Antibody Fv variants against a Coriobacteriales endonuclease

The target was an endonuclease from Coriobacteriales: MTTTSENENATMTEKELRDTALHLCTDYLEGRGWRDVTVDGDRIVATDGGETVLVTVRATMEPGSEALPTLDLTDDDVAAMRHACLLYLADHGDVDAIRHDAVAIAITGERRAKLRHLVGVWQWAERM

The starting antibody Fv was: VH: QVQLVQSGAEVKKPGASVKVSCKGSGYGLRTVYMHWVRQAPGQRLEWIGEIRIVKNRTKYNQKFKGRVTLTVDISASTAYMELSSLRSEDTAVYYCAREWFIDGWISIAIWGQGTLVTVSS VL: DVVMTQSPLSLPVTPGEPASISCRSSQSLVDSDGHTDLNWYLQKPGQSPQLLIYGVSNRASGVPDRFSGSGSGTDFTLKISRVEAEDVGVYYCMQMTHLPFTFGQGTKVEIK

Predicted starting complex, target first:
Amino acid sequence: MTTTSENENATMTEKELRDTALHLCTDYLEGRGWRDVTVDGDRIVATDGGETVLVTVRATMEPGSEALPTLDLTDDDVAAMRHACLLYLADHGDVDAIRHDAVAIAITGERRAKLRHLVGVWQWAERM
Amino acid sequence: QVQLVQSGAEVKKPGASVKVSCKGSGYGLRTVYMHWVRQAPGQRLEWIGEIRIVKNRTKYNQKFKGRVTLTVDISASTAYMELSSLRSEDTAVYYCAREWFIDGWISIAIWGQGTLVTVSS
Amino acid sequence: DVVMTQSPLSLPVTPGEPASISCRSSQSLVDSDGHTDLNWYLQKPGQSPQLLIYGVSNRASGVPDRFSGSGSGTDFTLKISRVEAEDVGVYYCMQMTHLPFTFGQGTKVEIK
């Protein structure tokens, strides 16, 4: 049945898509000169100019698309991104500036992808 | 800085096998695909195959079918290429190379230093 | 297999002069997305290949403005507007549209 085949491909494709998108995002961030780029679960943690940055990555398959992918962040999404930063701060007492970025990646071909980067969905810095 | 460091030169007899390692530093093995390419003395570069690191899926140049095996040990950040049933025409420098995503393109951009494999009787 | 043919195979140049290298493929390199997966590499003496140009015309990071790529379909060109001493080596075109991926024969650029 079509449903069974699609479920098997969707399961493998979904994990493969997420892993691919995380990898492409790390290449992108490193290319921008970010340092200490590390995949932590479904997120990326990195350093940009002395600021700790958490990156949430969203991925889609968009064969042949020329459009940049969109990010439709809900209030719940933003709250989760804030919470992740607060948890990170609680575990890392030496961090004095942090932000959470969102990156959308659409896989459009075998050797092609489109990327949108939204900087600073939530951010915090210690005054002094 | 992403770097790929390969194992040292090998001298083999015809009929033997060789296994070349390629160790990533930093984030070198986080690429979706690792490629292997060789260059016989005075000859053009020749693509051997690719391995999708996360899924351990391989595609080989049919010229090498049955003789080449690509593998990855993610915990050791090391990719391997094994070539069996060696012949004198397999004498070449063997490179690992990783893909890199830039400006919407995925291209082979980061290369190891190369490993000379000499096959002689 | 797609055959990649470079011309010339040997290119002695005088520093400061322009240089041009041709690459022709036996099949169109336009992929199903309408993009052309044609790259250029320089292999300096004793070194690994380094990426110069990707996707026909895009310069890789750190590659000087004097390098430019052009072409479409089956005919491609790499130009160096003013050759410098550090540009010596063997230049290869590579296609990544059709498996197996294939390289040209190489063009050896030397200073006269």
């Amino acid at each position: 049945m079509t449903t069974t085949s699609e479920n098997e491909n969707a399961t493998m494709t979904e994990k493969e898509l997420r892993d691919t998108a995380l990898h492409l995002c790390t290449d992108y961030l490193e290319g921008r000169g970010w340092r200490d780029v590390t995949v932590d679960g479904d997120r990326i943690v990195a350093t940009d100019g002395g600021e700790t940055v958490l990156v949430t990555v969203r991925a889609t398959m968009e064969p042949g698309s020329e459009a940049l992918p969109t990010l439709d962040l809900t209030d719940d999404d933003v709250a989760a991104m804030r919470h992740a930063c607060l948890l990170y701060l609680a575990d890392h007492g030496d961090v004095d500036a942090i932000r959470h970025d969102a990156v959308a990646i659409a896989i459009t071909g075998e050797r092609r992808a489109k990327l949108r980067h939204l900087v600073g969905v939530w951010q915090w810095a210690e005054r002094m | 800085q992403v770097q790929l460091v390969q194992s040292g030169a090998e001298v083999k007899k015809p009929g033997a096998s060789v296994k070349v390692s390629c160790k990533g530093s930093g984030y070198g093995l986080r690429t979706v695909y690792m490629h292997w390419v060789r260059q016989a003395p005075g000859q053009r570069l020749e693509w051997i195959g690719e391995i999708r690191i996360v899924k351990n899926r391989t595609k080989y140049n049919q010229k090498f079918k049955g003789r080449v095996t690509l593998t990855v040990d993610i915990s050791a950040s090391t990719a391997y290429m094994e070539l069996s049933s060696l012949r004198s025409e397999d004498t070449a420098v063997y490179y690992c190379a990783r893909e890199w995503f830039i400006d919407g393109w995925i291209s082979i951009a980061i290369w190891g230093q190369g490993t000379l494999v000499t096959v002689s009787s | 297999d797609v055959v990649m043919t470079q011309s010339p195979l040997s290119l002695p140049v005088t520093p400061g002069e322009p240089a041009s290298i041709s690459c022709r493929s036996s099949q169109s390199l336009v992929d199903s997305d309408g993009h052309t997966d044609l790259n250029w590499y320089l292999q300096k003496p004793g070194q690994s290949p380094q990426l110069l140009i990707y996707g026909v015309s895009n310069r890789a990071s750190g590659v000087p403005d004097r390098f430019s790529g052009s072409g479409s379909g089956t005919d491609f060109t790499l130009k160096i507007s003013r050759v410098e001493a550090e540009d010596v080596g063997v230049y290869y075109c590579m296609q990544m549209t059709h498996l197996p991926f294939t390289f040209g024969q190489g063009t050896k650029v030397e200073i006269k």

Every structure and every effect on binding described here was computed, and none was measured.

1. The first variant combined H:p.Arg98Gln and H:p.Ile106Asp in CDR-H3 and was predicted to be strongly damaging. (H: and L: mark the heavy and light chains, each numbered sequentially; target residues have no prefix.) H:Arg98 had formed a salt bridge with Asp27, while H:Ile106 had rested against Leu24 and paired its backbone with that of Arg111. The variant could not be placed reliably, perhaps because it lost a charge pair and put an acid beside a leucine. The start remained the running best.

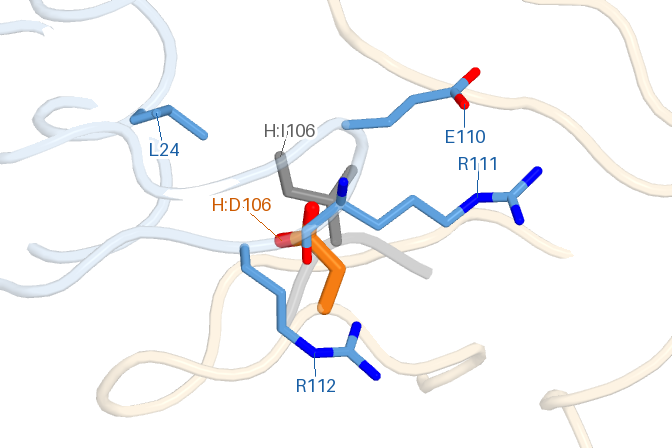
H:p.Ile106Asp near Leu24 and Arg111, with the old side chain in gray, the new one in orange and target residues in blue. These views use one predicted model apiece and draw its polar contacts as dashes; the text goes by what most predictions agree on, which may be fewer bonds.

2. In CDR-L1, L:p.Asp37Tyr was predicted to be highly advantageous and became the running best. The aspartate had only grazed Arg111, whereas the tyrosine lay against both Arg111 and Arg112, probably because a broad ring suits long, flat-tipped arginines. Elsewhere, H:Tyr33 gained a hydrogen bond to Glu110, and H:Arg52 lost one to Thr20.

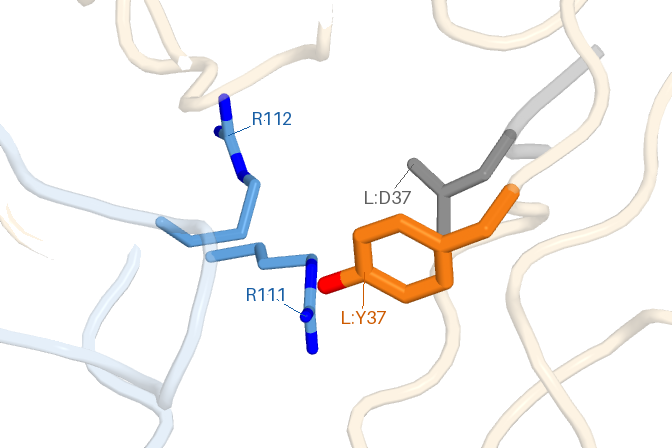
L:p.Asp37Tyr beside Arg111 and Arg112.

3. Pairing H:p.Val32Ile in CDR-H1 with H:p.Phe101His in CDR-H3 was predicted to be severely damaging, and both were dropped. H:Val32 had merely brushed Thr20 and Leu24, but H:Phe101 had nestled among Leu24, Asp27 and Tyr28 on a helix and Ala113 and Leu115 on a strand. No trustworthy complex emerged. Histidine may have been too polar for that largely hydrophobic patch.

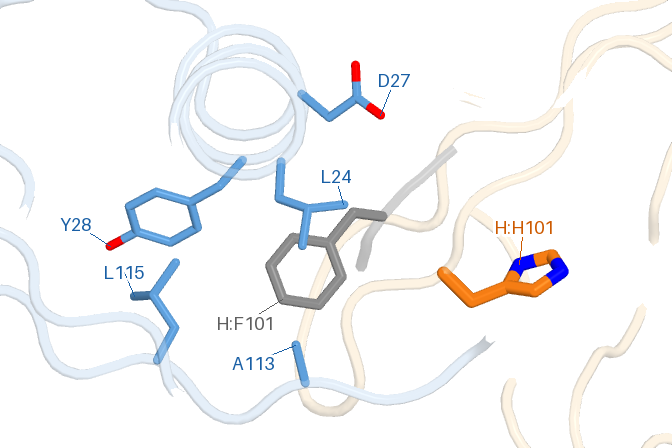
H:p.Phe101His laid onto the earlier pose, with Leu24, Tyr28 and Leu115.

4. On its own, H:p.Phe101Lys was predicted to be strongly damaging and was rejected. The binding arrangement again became uncertain, this time through that position alone. A flexible, charged chain presumably could not replace a ring between Leu24 and Leu115.

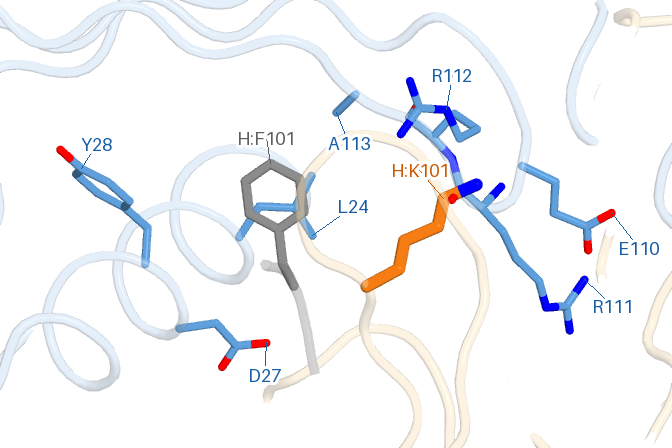
H:p.Phe101Lys superimposed on the earlier pose, near Leu24, Asp27 and Tyr28.

5. The CDR-H1 mutation H:p.Tyr27Trp was predicted to be tolerated, leaving the running best unchanged. Tyrosine had leaned on Thr26 and Glu30, while tryptophan only skimmed Val37 and Thr38. New packing of H:Thr31 against Asp19 may have offset the loss.

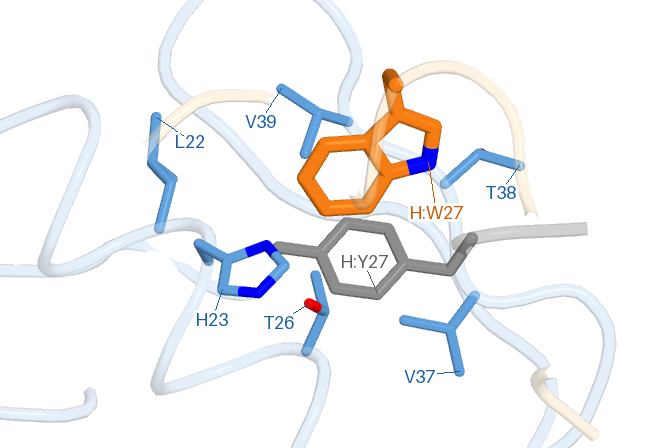
H:p.Tyr27Trp near Thr26, Val37 and Thr38, with the old binder laid onto the new pose.

6. Together, H:p.Arg57Lys in CDR-H2 and L:p.Met96Glu in CDR-L3 were predicted to be advantageous and were carried forward. H:Arg57 had paired with Glu8, but the lysine found no lasting partner. L:Glu96 kept the methionine's packing against Arg111 and added a salt bridge to it, while H:Glu50 lost both its own bridge to Arg111 and an unfavorable approach to Glu110. Better charge matching plausibly helped, though neither mutation was tested alone.

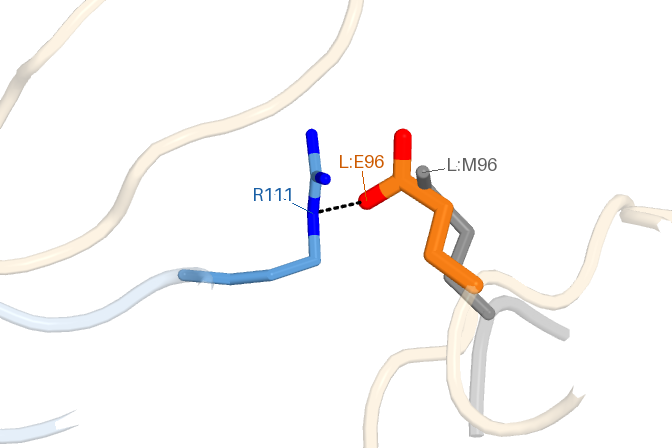
L:p.Met96Glu next to Arg111.

7. The CDR-H3 mutations H:p.Phe101Ala and H:p.Trp105Ser were predicted to be very damaging and were discarded. The original rings had covered the Leu24 patch and Arg112, respectively. Neither small replacement held a contact, and the antibody sat differently, suggesting that one or both rings had set its orientation.

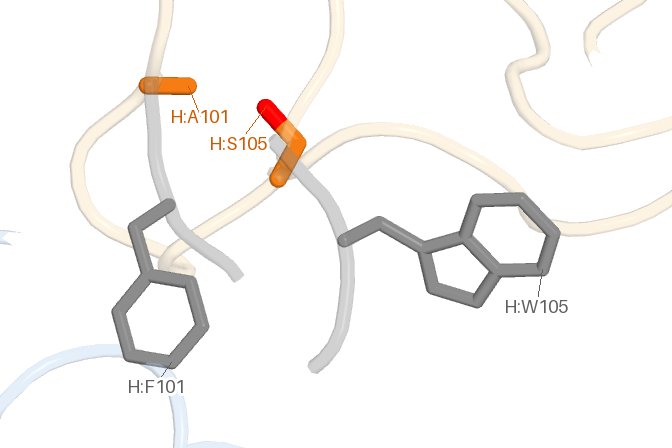
H:p.Phe101Ala and H:p.Trp105Ser, with the old binder laid onto the new pose and no target residue near enough to draw.

8. A variant with H:p.Arg30Gln and H:p.Tyr33Lys in CDR-H1, plus H:p.Phe101Ile, was predicted to be severely damaging, so the running best stood. H:Arg30 had touched His23 and Val39, H:Tyr33 had hydrogen-bonded to Glu110, and H:Phe101 had filled its patch. With no dependable placement, the harm could not be apportioned, although the missing phenylalanine was a likely contributor.

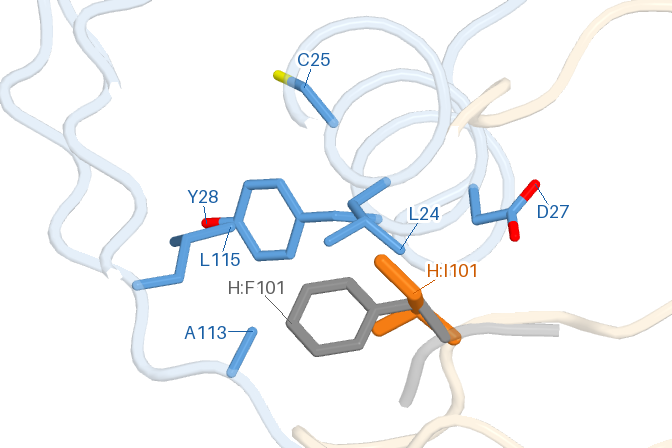
H:p.Phe101Ile overlaid on the earlier pose, among Leu24, Tyr28 and Leu115.

9. Combining H:p.Val32Thr, H:p.Arg98Asn and H:p.Trp100His was predicted to be damaging, and none was kept. H:Thr32 met His23 where valine had met Leu24. In CDR-H3, H:Asn98 lost the salt bridge to Asp27, and H:His100 kept the tryptophan's contact with Asp27 but not with Glu30. Poorer coverage of this acidic helix face was a plausible cause.

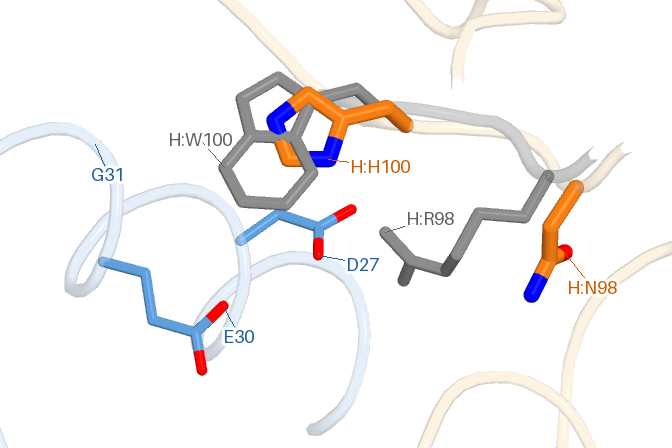
H:p.Trp100His and H:p.Arg98Asn with Asp27, Glu30 and Gly31.

10. Next, H:p.Arg52Asn in CDR-H2 and H:p.Asp103Asn in CDR-H3 were predicted to be advantageous, giving a new running best. H:Asn52 gave up the arginine's salt bridge to Glu110, and H:Asn103, like the aspartate, hardly reached Arg112. H:Val32 gained packing against Thr20, but the contacts did not clearly explain the improvement.

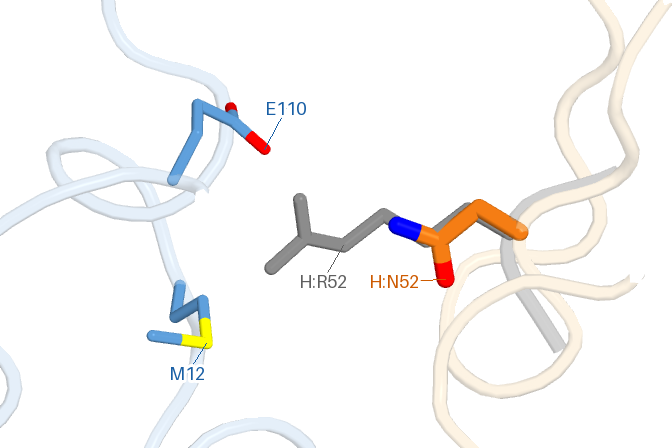
H:p.Arg52Asn with Met12 and Glu110.

11. The adjacent CDR-H2 mutations H:p.Val54Met and H:p.Lys55Arg were predicted to be damaging and were left behind. Valine had rested on Glu16 and Asp19, whereas methionine shifted to Asp19 and Thr20. Lysine had engaged both the charge and the backbone of Glu8 while lying along Met12 and Glu16; arginine offered only a salt bridge to Glu16. Conserving the charge apparently did not conserve the fit.

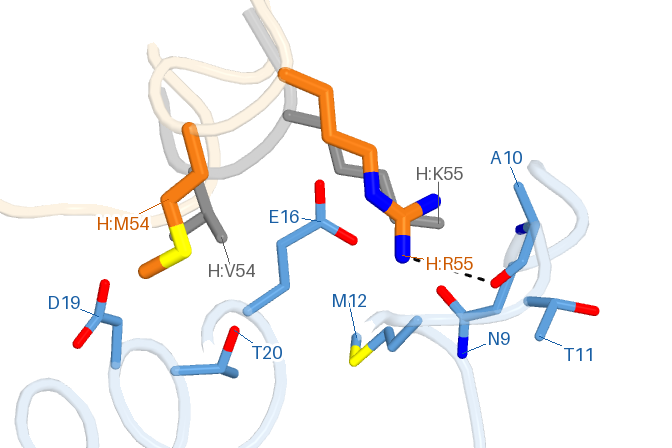
H:p.Lys55Arg and H:p.Val54Met near Met12, Glu16, Asp19 and Thr20.

12. With H:p.Lys55His and H:p.Phe101Ile, the effect was predicted to be strongly damaging, and the running best stayed. Histidine remained against Met12 and Glu16 but lost Glu8. Isoleucine touched Leu24, Asp27 and Tyr28, yet lost Ala113, Leu115 and the backbone hydrogen bond to Asp27. Hydrophobicity alone seemed insufficient to span helix and strand, although the two mutations were not separated.

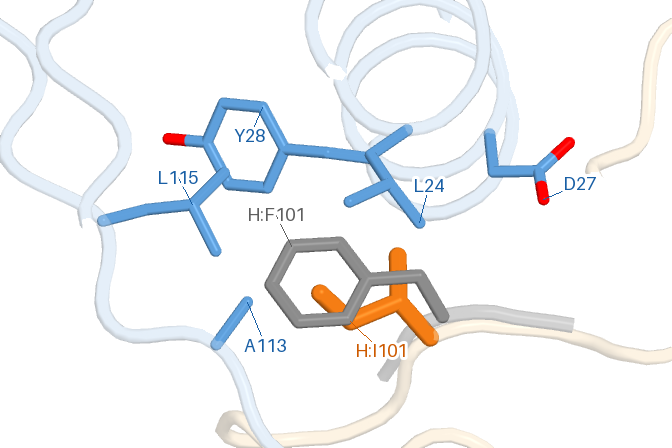
H:p.Phe101Ile with Leu24, Asp27, Tyr28, Ala113 and Leu115.

13. A variant joining H:p.Arg30Asn with the CDR-H3 mutations H:p.Glu99Thr and H:p.Ile102Glu was predicted to be advantageous and took over as the running best. H:Asn30 stayed against His23, H:Thr99 traded a salt bridge with Arg111 for a faint touch on Asp27, and H:Glu102 was as unengaged as the isoleucine. The benefit may have been indirect, since Glu110 gained a salt bridge with H:Lys59 and, through its backbone, a hydrogen bond with H:Tyr33.

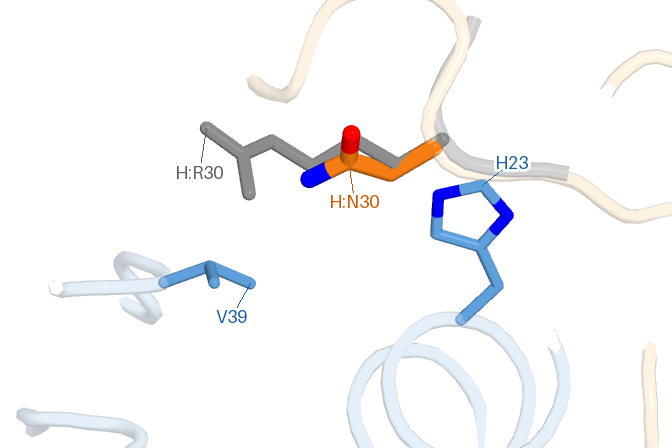
H:p.Arg30Asn beside His23 and Val39.

14. The reversion H:p.Asn103Asp was predicted to be tolerated but was not adopted. Either residue made only glancing contact with Arg112. This indifference hinted that the gain in variant 10 owed more to H:p.Arg52Asn, though the background had since changed.

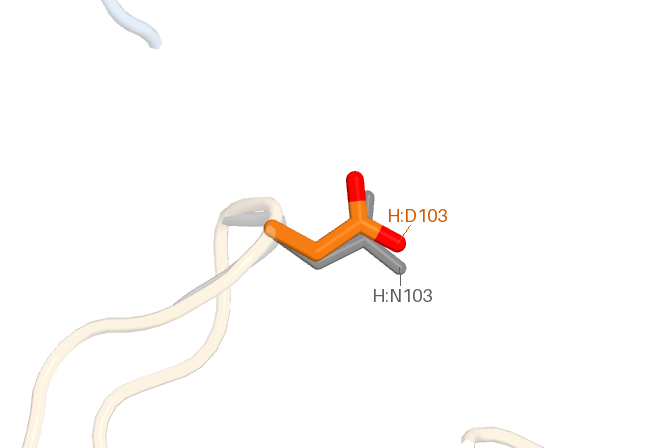
H:p.Asn103Asp, with no target residue close enough to be shown.

15. Introducing H:p.Gly104Asp in CDR-H3 with L:p.Asp31Gly in CDR-L1 was predicted to be tolerated, without displacing the running best. H:Asp104 preserved the backbone pairing with Ala113 and added a salt bridge to Lys114, but lost a backbone hydrogen bond to Arg112, possibly an even exchange. Neither L:Asp31 nor L:Gly31 consistently reached the target.

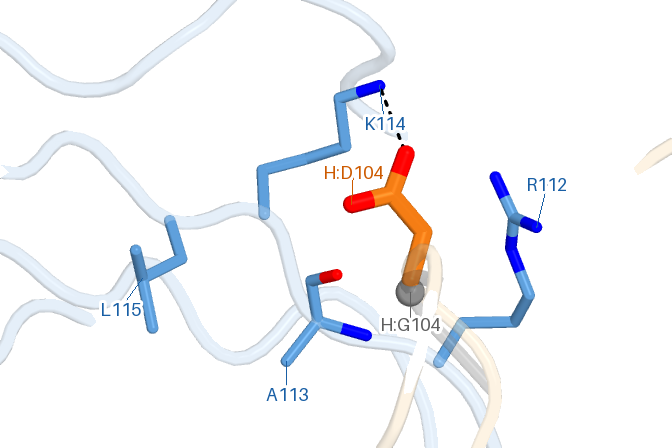
H:p.Gly104Asp alongside Arg112, Ala113 and Lys114.

16. The pair H:p.Ile106Met and L:p.Tyr37Phe was likewise predicted to be tolerated and was not retained. Methionine kept the isoleucine's contacts with Leu24 and Arg111, including the backbone pairing, and also reached Arg112. Phenylalanine covered both arginines as tyrosine had, suggesting that the ring mattered more than its hydroxyl.

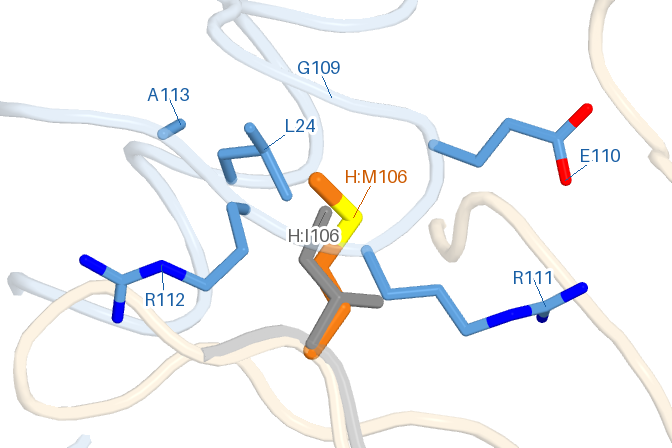
H:p.Ile106Met with Leu24, Arg111 and Arg112.

The overall best was variant 13, predicted to be far better than the start. It carried L:p.Asp37Tyr, L:p.Met96Glu, H:p.Arg30Asn, H:p.Arg52Asn, H:p.Arg57Lys, H:p.Glu99Thr, H:p.Ile102Glu and H:p.Asp103Asn.

Its sequence was: VH: QVQLVQSGAEVKKPGASVKVSCKGSGYGLNTVYMHWVRQAPGQRLEWIGEINIVKNKTKYNQKFKGRVTLTVDISASTAYMELSSLRSEDTAVYYCARTWFENGWISIAIWGQGTLVTVSS VL: DVVMTQSPLSLPVTPGEPASISCRSSQSLVDSDGHTYLNWYLQKPGQSPQLLIYGVSNRASGVPDRFSGSGSGTDFTLKISRVEAEDVGVYYCMQETHLPFTFGQGTKVEIK

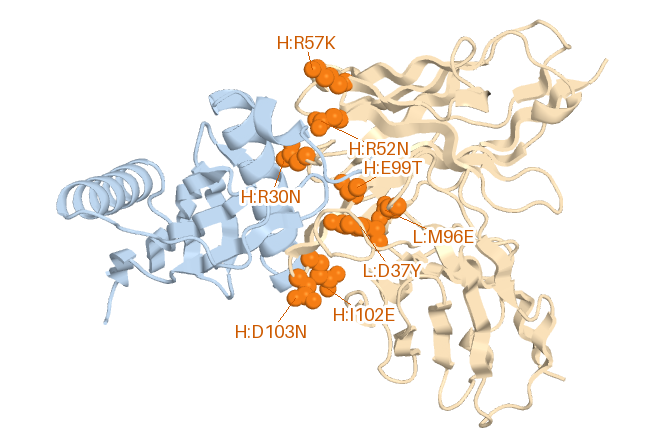
The whole final complex, with the target in pale blue, the binder in pale orange and side chains that differ from the start as orange spheres.

Above all, the predictions favored keeping H:Phe101 between the target's Leu24 helix and its Ala113–Leu115 strand. Beside it, they favored backbone pairing through H:104 and H:106, with a hydrophobic side chain such as isoleucine or methionine at H:106. Arg111 and Arg112 were best met by an aromatic ring at L:37, with H:Trp105 and an acid at L:96 as likely supports. The best designs also kept H:Arg98 and H:Trp100 against Asp27, and H:Val54 and H:Lys55 near Glu16, though these were changed only in combinations.

The predictions disfavored every variant with a small, polar, charged or branched residue at H:101, and those that removed the charge at H:98, placed an acid at H:106 or replaced H:Lys55. They left more freedom at H:27, H:103, H:104 and L:31, and an added salt bridge did not by itself guarantee better predicted binding.